# Substitutions in a nanobody directed at a DUF7793 domain-containing protein

The target was a DUF7793 domain-containing protein.

Target sequence: MNDFKQKKSKNKVWMEENIVYYILSTEVDEQEAILLNDIGGSYINSGQASYVLIGLQKQSSKFSSSARKIWVRFLQNENIKRVAMFGGNVVVRTLASFVIAATGKKNIKFFSEKDKALEWLLGK

Starting nanobody sequence: QVQLVESGGGLVQAGGSLRLSCTASGRVSDVFEVAWFRQAPGKERDRVSAIILVVDITWYHDSVKGRFTISRDNAKNTVYLQMNSLKPEDTAVYYCAARLRGSGFVGPDYDYWGQGTQVTVSS

This is the structural model for those sequences.
């Protein structure tokens, strides 16, 4: 099945066309963040993908402090052209805004809905 | 610290096959990805194939797809590149490179490189 089936995690990372997709359904600790972003980073750094779409579900209510640092480092990757995030509740969206601010990047945006996120990511 | 040693290169006629090996030693449990690169004289070093060890996700450059196969033997800490239907344009020094867990998401660089093995394909 899944791209990393040896863990009980419901978080997913995969690539379709030139987009790396994340669905974050459960809490993400440091080891989970490293695994997810090593996989996504391999697609980005090889040139297979240039865009990132991150879906935050309501159950993913927090990231550990160390996991947030991993995500900041990943999102600072110069080979990423655009990052879109969507979903989550108020708490999750607030944490995401702190992560985005910590990157110092202007090519990362948050949306309430997947369709709007995808439309912006693809330049529509 | 990880050390990589390539082997299996040599001279082969067009249409032939070779199997390259990349054996890792040292802190091998930290290795997340192994890639094969090649560099012909006067050309830039190109990525030929790669494998993400935890999940066995593989990648191939279009020029070798269908002819080359990357695989691994974890008991021997070795990654293989099986090269079939070789062409003169495959002639190059082949390098293996390793990316450590946690280093792959900040940029395209590989952390450790082997010394290379020559592959020469004659007409």
């Amino acid at each position: 099945m899944n791209d990393f089936k040896q863990k009980k995690s419901k978080n997913k990372v995969w690539m379709e066309e030139n987009i790396v997709y994340y669905i974050l359904s459960t809490e993400v600790d440091e080891q989970e963040a490293i695994l997810l972003n090593d996989i996504g980073g391999s697609y980005i750094n090889s040139g297979q993908a240039s865009y990132v779409l991150i879906g935050l579900q309501k159950q993913s209510s927090k990231f550990s402090s160390s996991a947030r640092k991993i995500w900041v480092r990943f999102l600072q990757n110069e080979n990423i052209k655009r990052v879109a995030m969507f979903g989550g509740n108020v708490v999750v969206r607030t944490l995401a805004s702190f992560v985005i601010a910590a990157t110092g990047k202007k090519n990362i945006k948050f949306f309430s809905e997947k369709d709007k996120a995808l439309e912006w990511l693809l330049g529509k | 610290q990880v050390q990589l040693v390539e082997s299996g290169g040599g001279l082969v006629q067009a249409g032939g096959s070779l199997r390259l090996s990349c054996t890792a030693s040292g802190r091998v449990s930290d290795v997340f990805e192994v890639a094969w690169f090649r560099q012909a004289p006067g050309k830039e070093r190109d990525r030929v194939s790669a494998i993400i060890l935890v999940v066995d996700i593989t990648w191939y450059h279009d020029s070798v797809k269908g002819r080359f196969t990357i695989s691994r033997d974890n008991a021997k800490n070795t990654v293989y590149l099986q090269m079939n239907s070789l062409k003169p344009e495959d002639t190059a020094v082949y390098y293996c490179a390793a990316r450590l867990r946690g280093s792959g998401f900040v940029g395209p660089d590989y952390d450790y490189w082997g010394q290379g093995t020559q592959v020469t394909v004659s007409s």

All structures and effects on binding described here were computed rather than measured, and would need to be confirmed by experiment.

## I57S/R101Y/G107S

In the starting binder, numbered sequentially along its chain, I57 in CDR2 grazed target Y43. In CDR3, R101 lay against target I34 and the G107 backbone hydrogen-bonded to target N45. Together, I57S/R101Y/G107S was predicted to be advantageous and became the current lead.

The pose shifted: S57 hydrogen-bonded to target Y43, Y101 lightly touched target K5, K7, I34, L35 and D38, and S107 kept the backbone bond. Binder A24 and V28 also reached target F4. No single substitution could be credited.

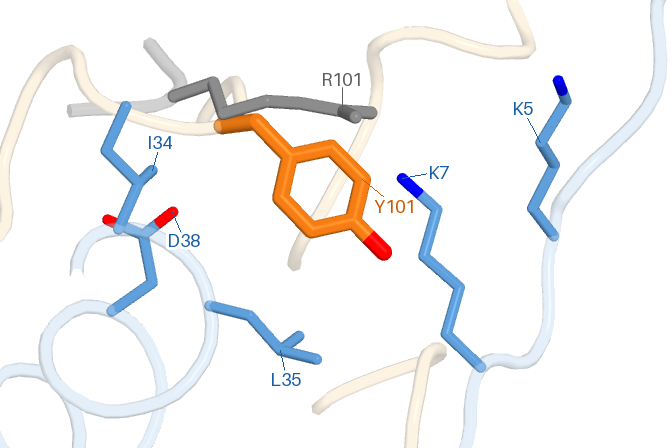
R101Y is shown with the old side chain in gray, the new one in orange, and target K5, K7, I34, L35 and D38 in blue. Here and below, any dashes link polar atoms that lie close in one sampled model; the discussion ignores those that don't recur across predictions.

## V54H

Histidine replaced binder V54, a CDR2 residue resting against target K7, L35 and I39. The substitution was predicted to be damaging and was not kept. H54 retained these neighbors and hydrogen-bonded to the K7 backbone, while binder F105 lost its backbone bond to target N77. A larger, polar ring may have suited this partly hydrophobic site poorly.

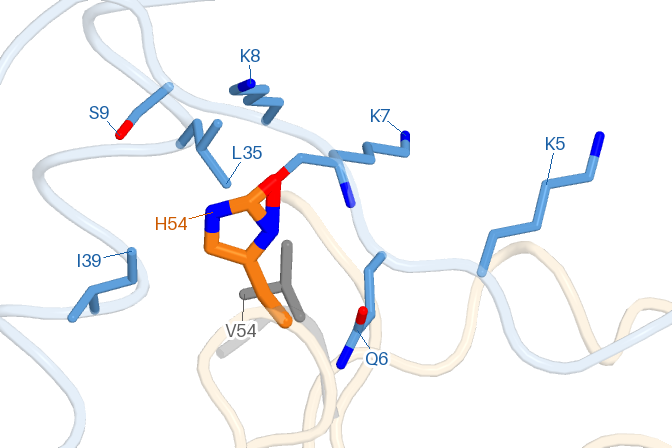
V54H is shown with target K5 to S9, L35 and I39.

## F32Y

F32Y added a hydroxyl to a CDR1 ring that contacted target D38 and I39. This variant was predicted to be strongly advantageous and took over as the current lead.

Y32 lay against target K5 and D38 and hydrogen-bonded to target S42 and the D38 backbone. Nearby, binder S29 and V31 formed backbone-to-backbone bonds with target D3 and K5, respectively. The hydroxyl probably anchored the ring to the target helix, which may have aligned CDR1 with the target's N-terminal loop.

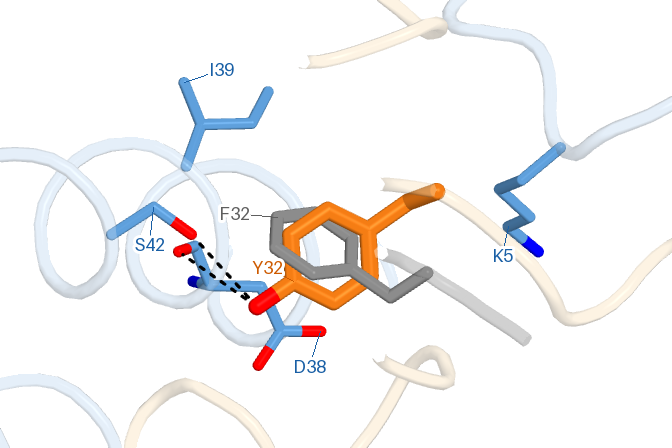
F32Y is shown with target K5, D38, I39 and S42.

## V31L/Y32L/I52T

Leucines replaced binder V31, which contacted target F4 and K5, and the newly introduced Y32. Threonine replaced I52, which sat against target I39, S42 and Y43. The combination was predicted to be severely damaging and was discarded.

L31 lost the backbone bond to target K5, L32 kept only a contact with target D38, and T52 exchanged its packing for a hydrogen bond to target S42. Losing the tyrosine's bonds was a plausible cause, although the other substitutions may have contributed.

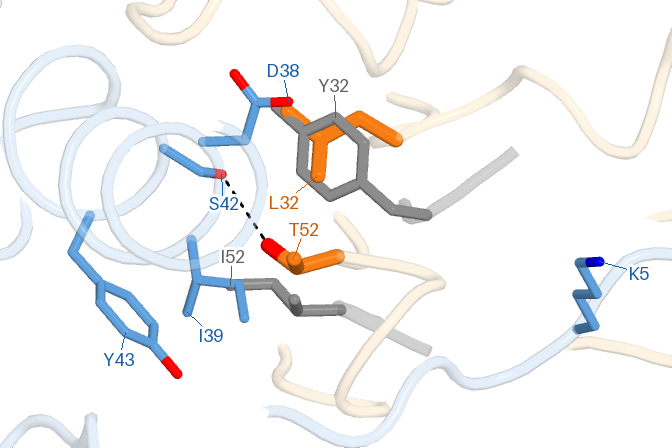
Y32L and I52T are shown with target K5, D38, I39, S42 and Y43.

## E33Q

Binder E33 in CDR1 hydrogen-bonded to target S42, and E33Q removed its charge with little change in shape. The predicted effect was strongly damaging, so glutamate stayed. Q33 still bonded to S42, although binder P108 lost contact with target N45. The charge may have mattered, but the contacts did not explain so large a penalty.

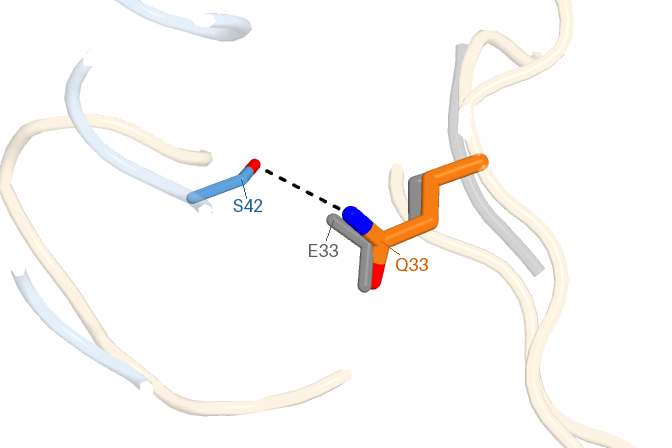
E33Q is shown beside target S42.

## V54A/F105M

This variant shortened binder V54, then touching target K5, Q6, L35 and I39, and exchanged F105 for methionine. That CDR3 phenylalanine sat among target I34, N37, D38, I70 and R73, with a backbone bond to D38. The pair was predicted to be highly damaging and was dropped.

M105 reached only target N37 and I70, A54 made faint contacts, and the CDR1 backbone bonds to target D3 and K5 disappeared. Flexible methionine may have filled the space between the helices less well than a ring, but the substitutions were not separated here.

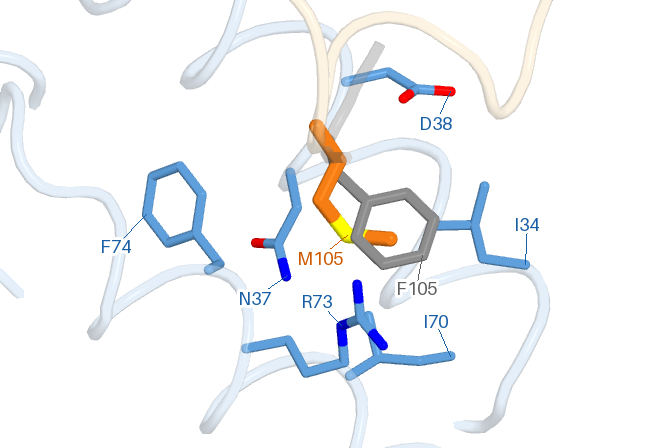
F105M is shown with target I34, N37, D38, I70, R73 and F74.

## R99K

Lysine replaced binder R99, a CDR3 residue in marginal contact with target S42. R99K was predicted to be tolerated, with essentially no change, and the current lead was retained. K99 was similarly peripheral, and binder A24 regained contact with target F4. Keeping the charge at a lightly engaged position presumably disturbed little.

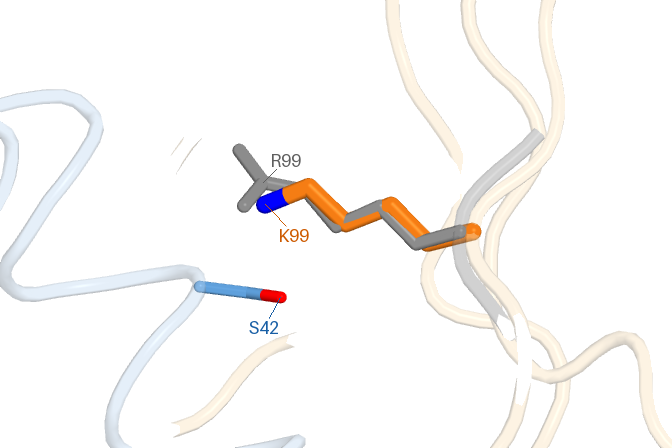
R99K is shown beside target S42.

## V54A/R99K

V54A, removing the valine next to target K5, Q6, L35 and I39, was next combined with R99K near target S42. This pairing was predicted to be advantageous, and both substitutions entered the current lead.

A54 formed backbone-to-backbone bonds with target K5 and K7 while touching Q6 and I39. The backbone of binder L53 bonded to target Q6, though binder S29 lost its bond to target D3. Since R99K alone was neutral, alanine probably supplied the gain, its small size letting CDR2 approach the target backbone. This also pointed to F105M as the earlier liability.

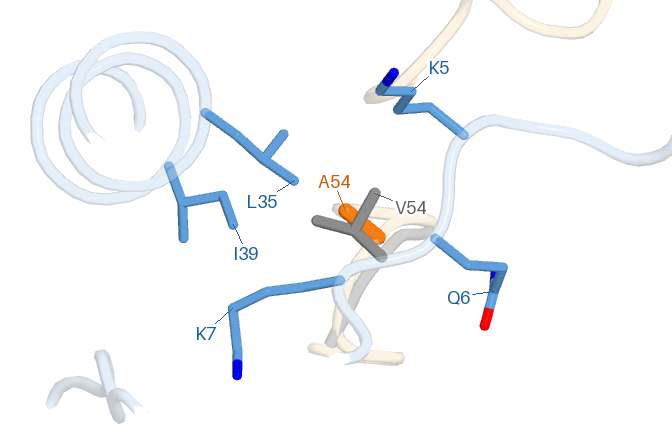
V54A is shown with target K5, Q6, K7, L35 and I39.

## I52V/S57R

I52V trimmed a binder side chain lying against target I39, S42 and Y43, while S57R replaced the serine bonded to Y43. The variant was predicted to be severely damaging and was set aside. It could not be placed reliably on the target, leaving its contacts unknown. Reduced packing or crowding by arginine near Y43 were possible causes.

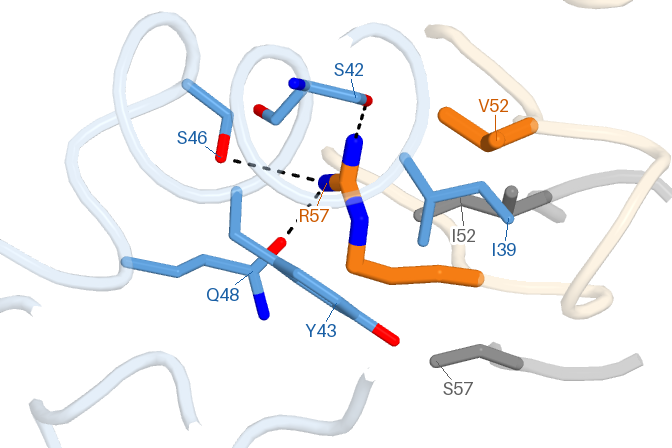
S57R and I52V are shown with target I39, S42, Y43, S46 and Q48.

## P108R

Binder P108, which rested against target N45, was changed to arginine. Predicted to be strongly damaging, this substitution went no further. R108 kept the contact and added a hydrogen bond to target N79, but binder V31 and Y32 lost their interactions with target K5. Proline's rigidity may have held CDR3 in a shape that supported the wider interface.

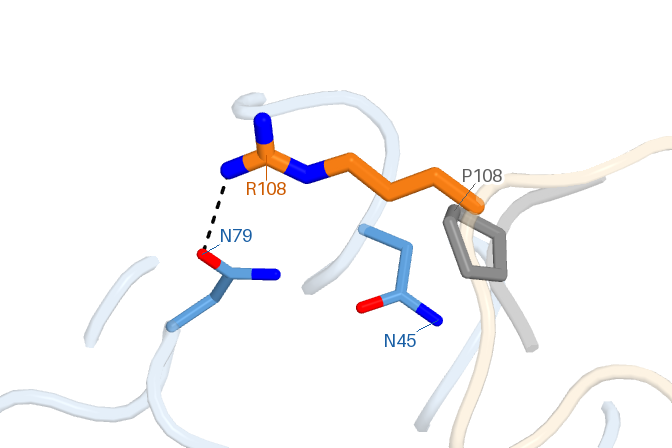
P108R is shown with target N45 and N79.

## V28F/S57Y/S103K

Larger side chains replaced binder V28, which touched target F4, S57, which bonded to target Y43, and S103, which skimmed target D38. The result was predicted to be highly damaging, and the current lead stood. No dependable binding orientation emerged. Added bulk may have prevented a close fit, but the responsible position could not be identified.

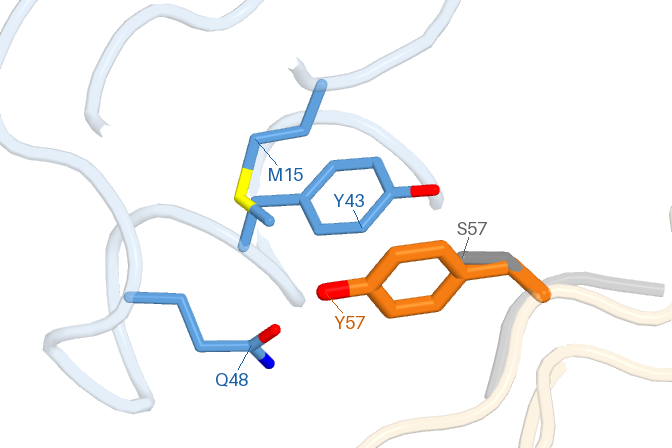
S57Y is shown with target M15, Y43 and Q48, with the variant overlaid on the current lead's pose.

## V55I/Y101Q/V106W

Before these substitutions, binder V55 contacted target K7 and I39, and V106 brushed target R73. Binder Y101 by now lay across target K5, Q31, I34 and L35 and bonded to the Q31 backbone. V55I/Y101Q/V106W was predicted to be severely damaging and was rejected.

I55 kept only target I39, Q101 and W106 made glancing contacts, and binder V31 lost its bond to target K5. Removing the aromatic surface from hydrophobic I34 and L35 may have accounted for part of the loss.

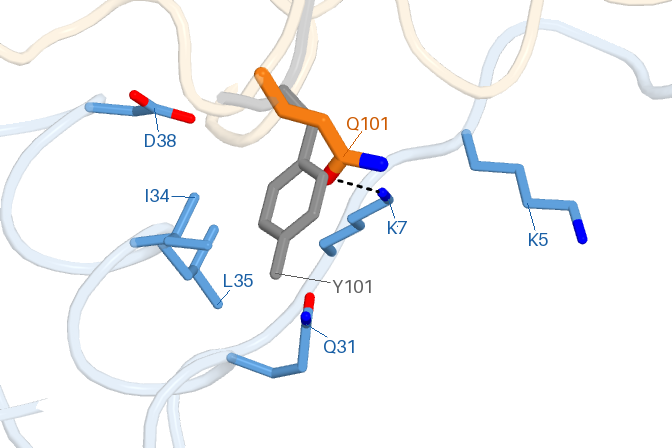
Y101Q is shown with target K5, K7, Q31, I34, L35 and D38.

## A54S/S57L/L100G

This variant altered binder A54, paired with the backbone of target K5 and K7, along with S57, bonded to target Y43, and L100, at the fringe of target D38. It was predicted to be strongly damaging and was not carried forward. The modelled complex was too uncertain to interpret. Leucine lacked the hydroxyl of S57 and glycine could have loosened CDR3, but neither explanation was tested alone.

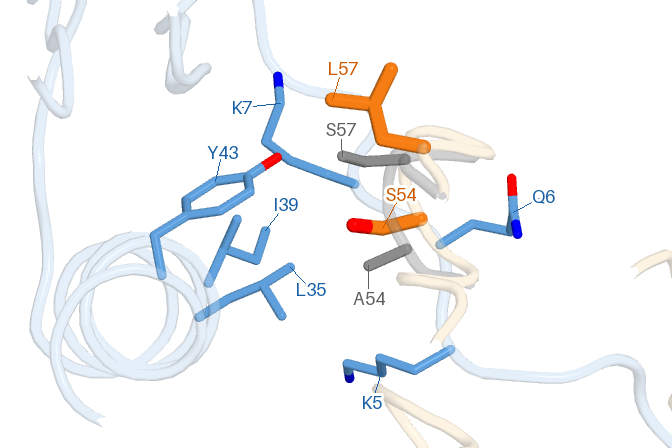
A54S and S57L are shown with target K5, Q6, K7, L35, I39 and Y43, overlaid on the current lead's pose.

## S103R

Arginine was introduced at binder S103, which had only slight contact with target D38. The change was predicted to be highly damaging, and serine was kept. R103 found no stable partner despite the nearby acid, and binder V31, Y32 and L53 lost interactions with target K5 and Q6. A bulky residue in this glycine-flanked stretch may have altered how the whole binder sat.

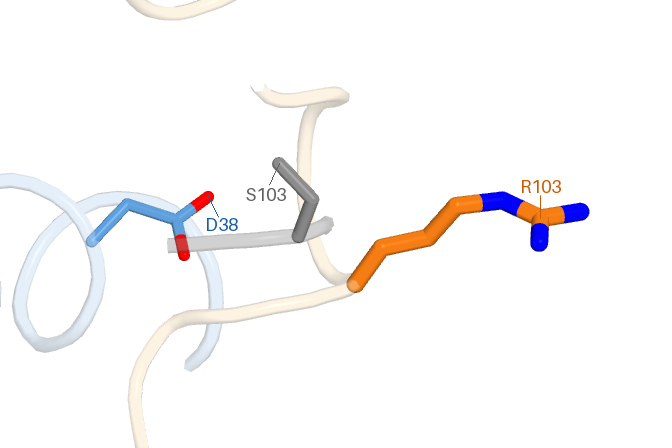
S103R is shown beside target D38.

## S29H/Y101H

Histidines replaced binder S29, loosely adjoining target N2 to K5, and Y101, which covered target K5, Q31, I34 and L35. The pair was predicted to be severely damaging, leaving the current lead in place.

H29 remained loosely engaged. H101 hydrogen-bonded to target Q6 and D38 but gave up the tyrosine's packing, and binder Y32 lost its bond to the D38 backbone. The new polar contacts apparently did not make up for these losses.

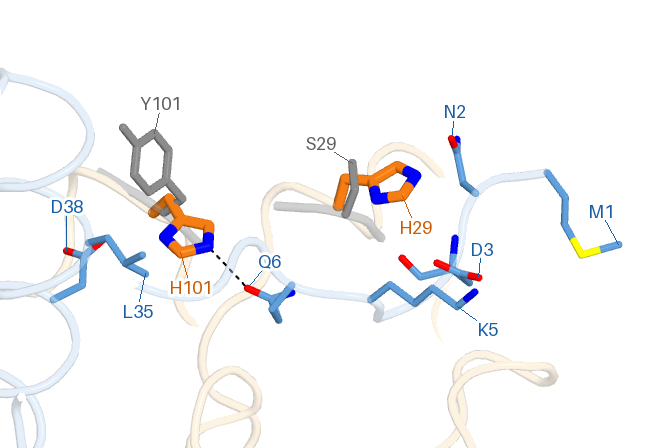
Y101H and S29H are shown with target M1, N2, D3, K5, Q6, L35 and D38.

## A54F/Y101F

A54F enlarged the binder residue adjoining target K5 to K7, and Y101F altered the tyrosine bonded to the target Q31 backbone. The prediction was strongly damaging, and neither substitution was adopted.

F101 still lay against target Q31, I34 and L35, but without the hydrogen bond. F54 kept the backbone bond to target K7 and lost that to K5. As with V54H, bulk at position 54 seemed unfavorable, though the missing hydroxyl may also have counted.

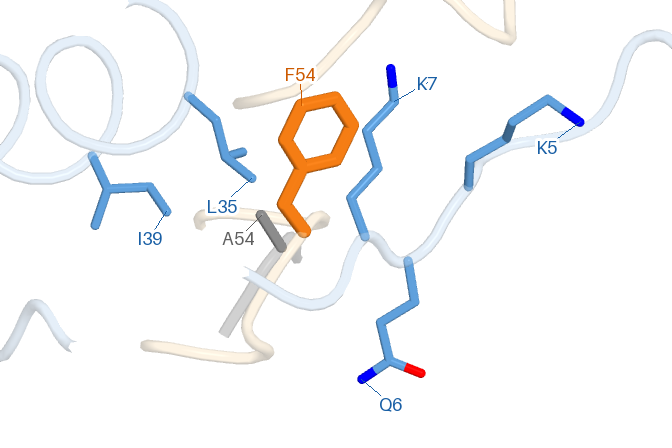
A54F is shown with target K5, Q6, K7, L35 and I39.

## L53F/G104L

Binder L53 touched target F4 and bonded through its backbone to target Q6, while the G104 backbone bonded to target D38. L53F/G104L was predicted to be highly damaging and did not displace the current lead. No reliable arrangement of the complex was obtained. Leucine may have distorted CDR3 beside D38, or phenylalanine may have crowded the target's N-terminal loop.

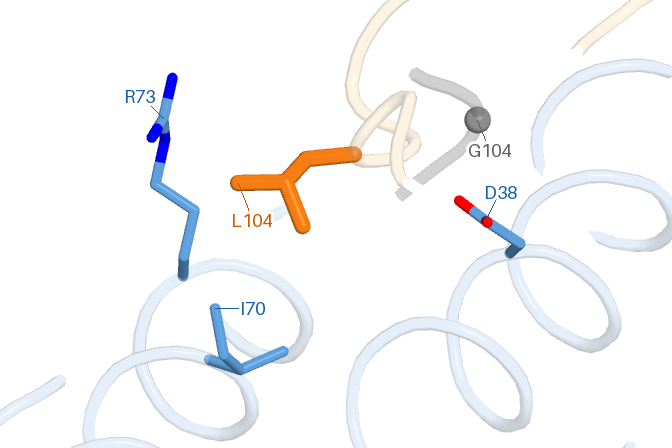
G104L is shown with target D38, I70 and R73, overlaid on the current lead's pose.

## The final design: F32Y/V54A/I57S/R99K/R101Y/G107S

The best design overall arose from the V54A/R99K variant. Its accumulated substitutions were predicted to be strongly advantageous relative to the start, and its interface was modelled with confidence.

Final sequence: QVQLVESGGGLVQAGGSLRLSCTASGRVSDVYEVAWFRQAPGKERDRVSAIILAVDSTWYHDSVKGRFTISRDNAKNTVYLQMNSLKPEDTAVYYCAAKLYGSGFVSPDYDYWGQGTQVTVSS

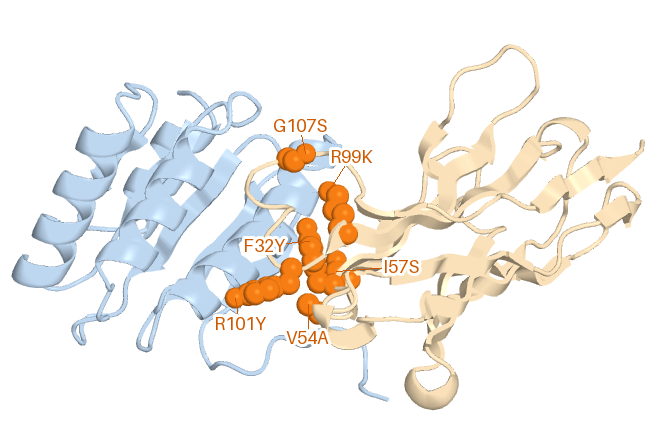
The final complex is shown with the target in pale blue, the binder in pale orange, and side chains differing from the start as orange spheres.

## What the predictions favored

Against the target's helices, the predictions favored aromatic binder residues. The clearest case was Y32, whose hydroxyl allowed bonding to target S42 and the D38 backbone. Y101 over target Q31, I34 and L35, and F105 among target I34, N37, I70 and R73, also appeared important, although both were changed only in combinations. Binder I52 and S57 supplied packing and a hydrogen bond around target Y43, while E33 was preferred to glutamine and P108 to arginine.

Along the target's N-terminal loop, the favored arrangement was backbone pairing with K5 and K7 through binder V31 and a small alanine at position 54, with aliphatic binder residues around target F4.

The predictions argued against bulk at binder positions 54 and 103 and, less directly, at 57 and 104. They also disfavored variants that gained new side-chain hydrogen bonds at the expense of aromatic packing or the backbone pairing with target K5.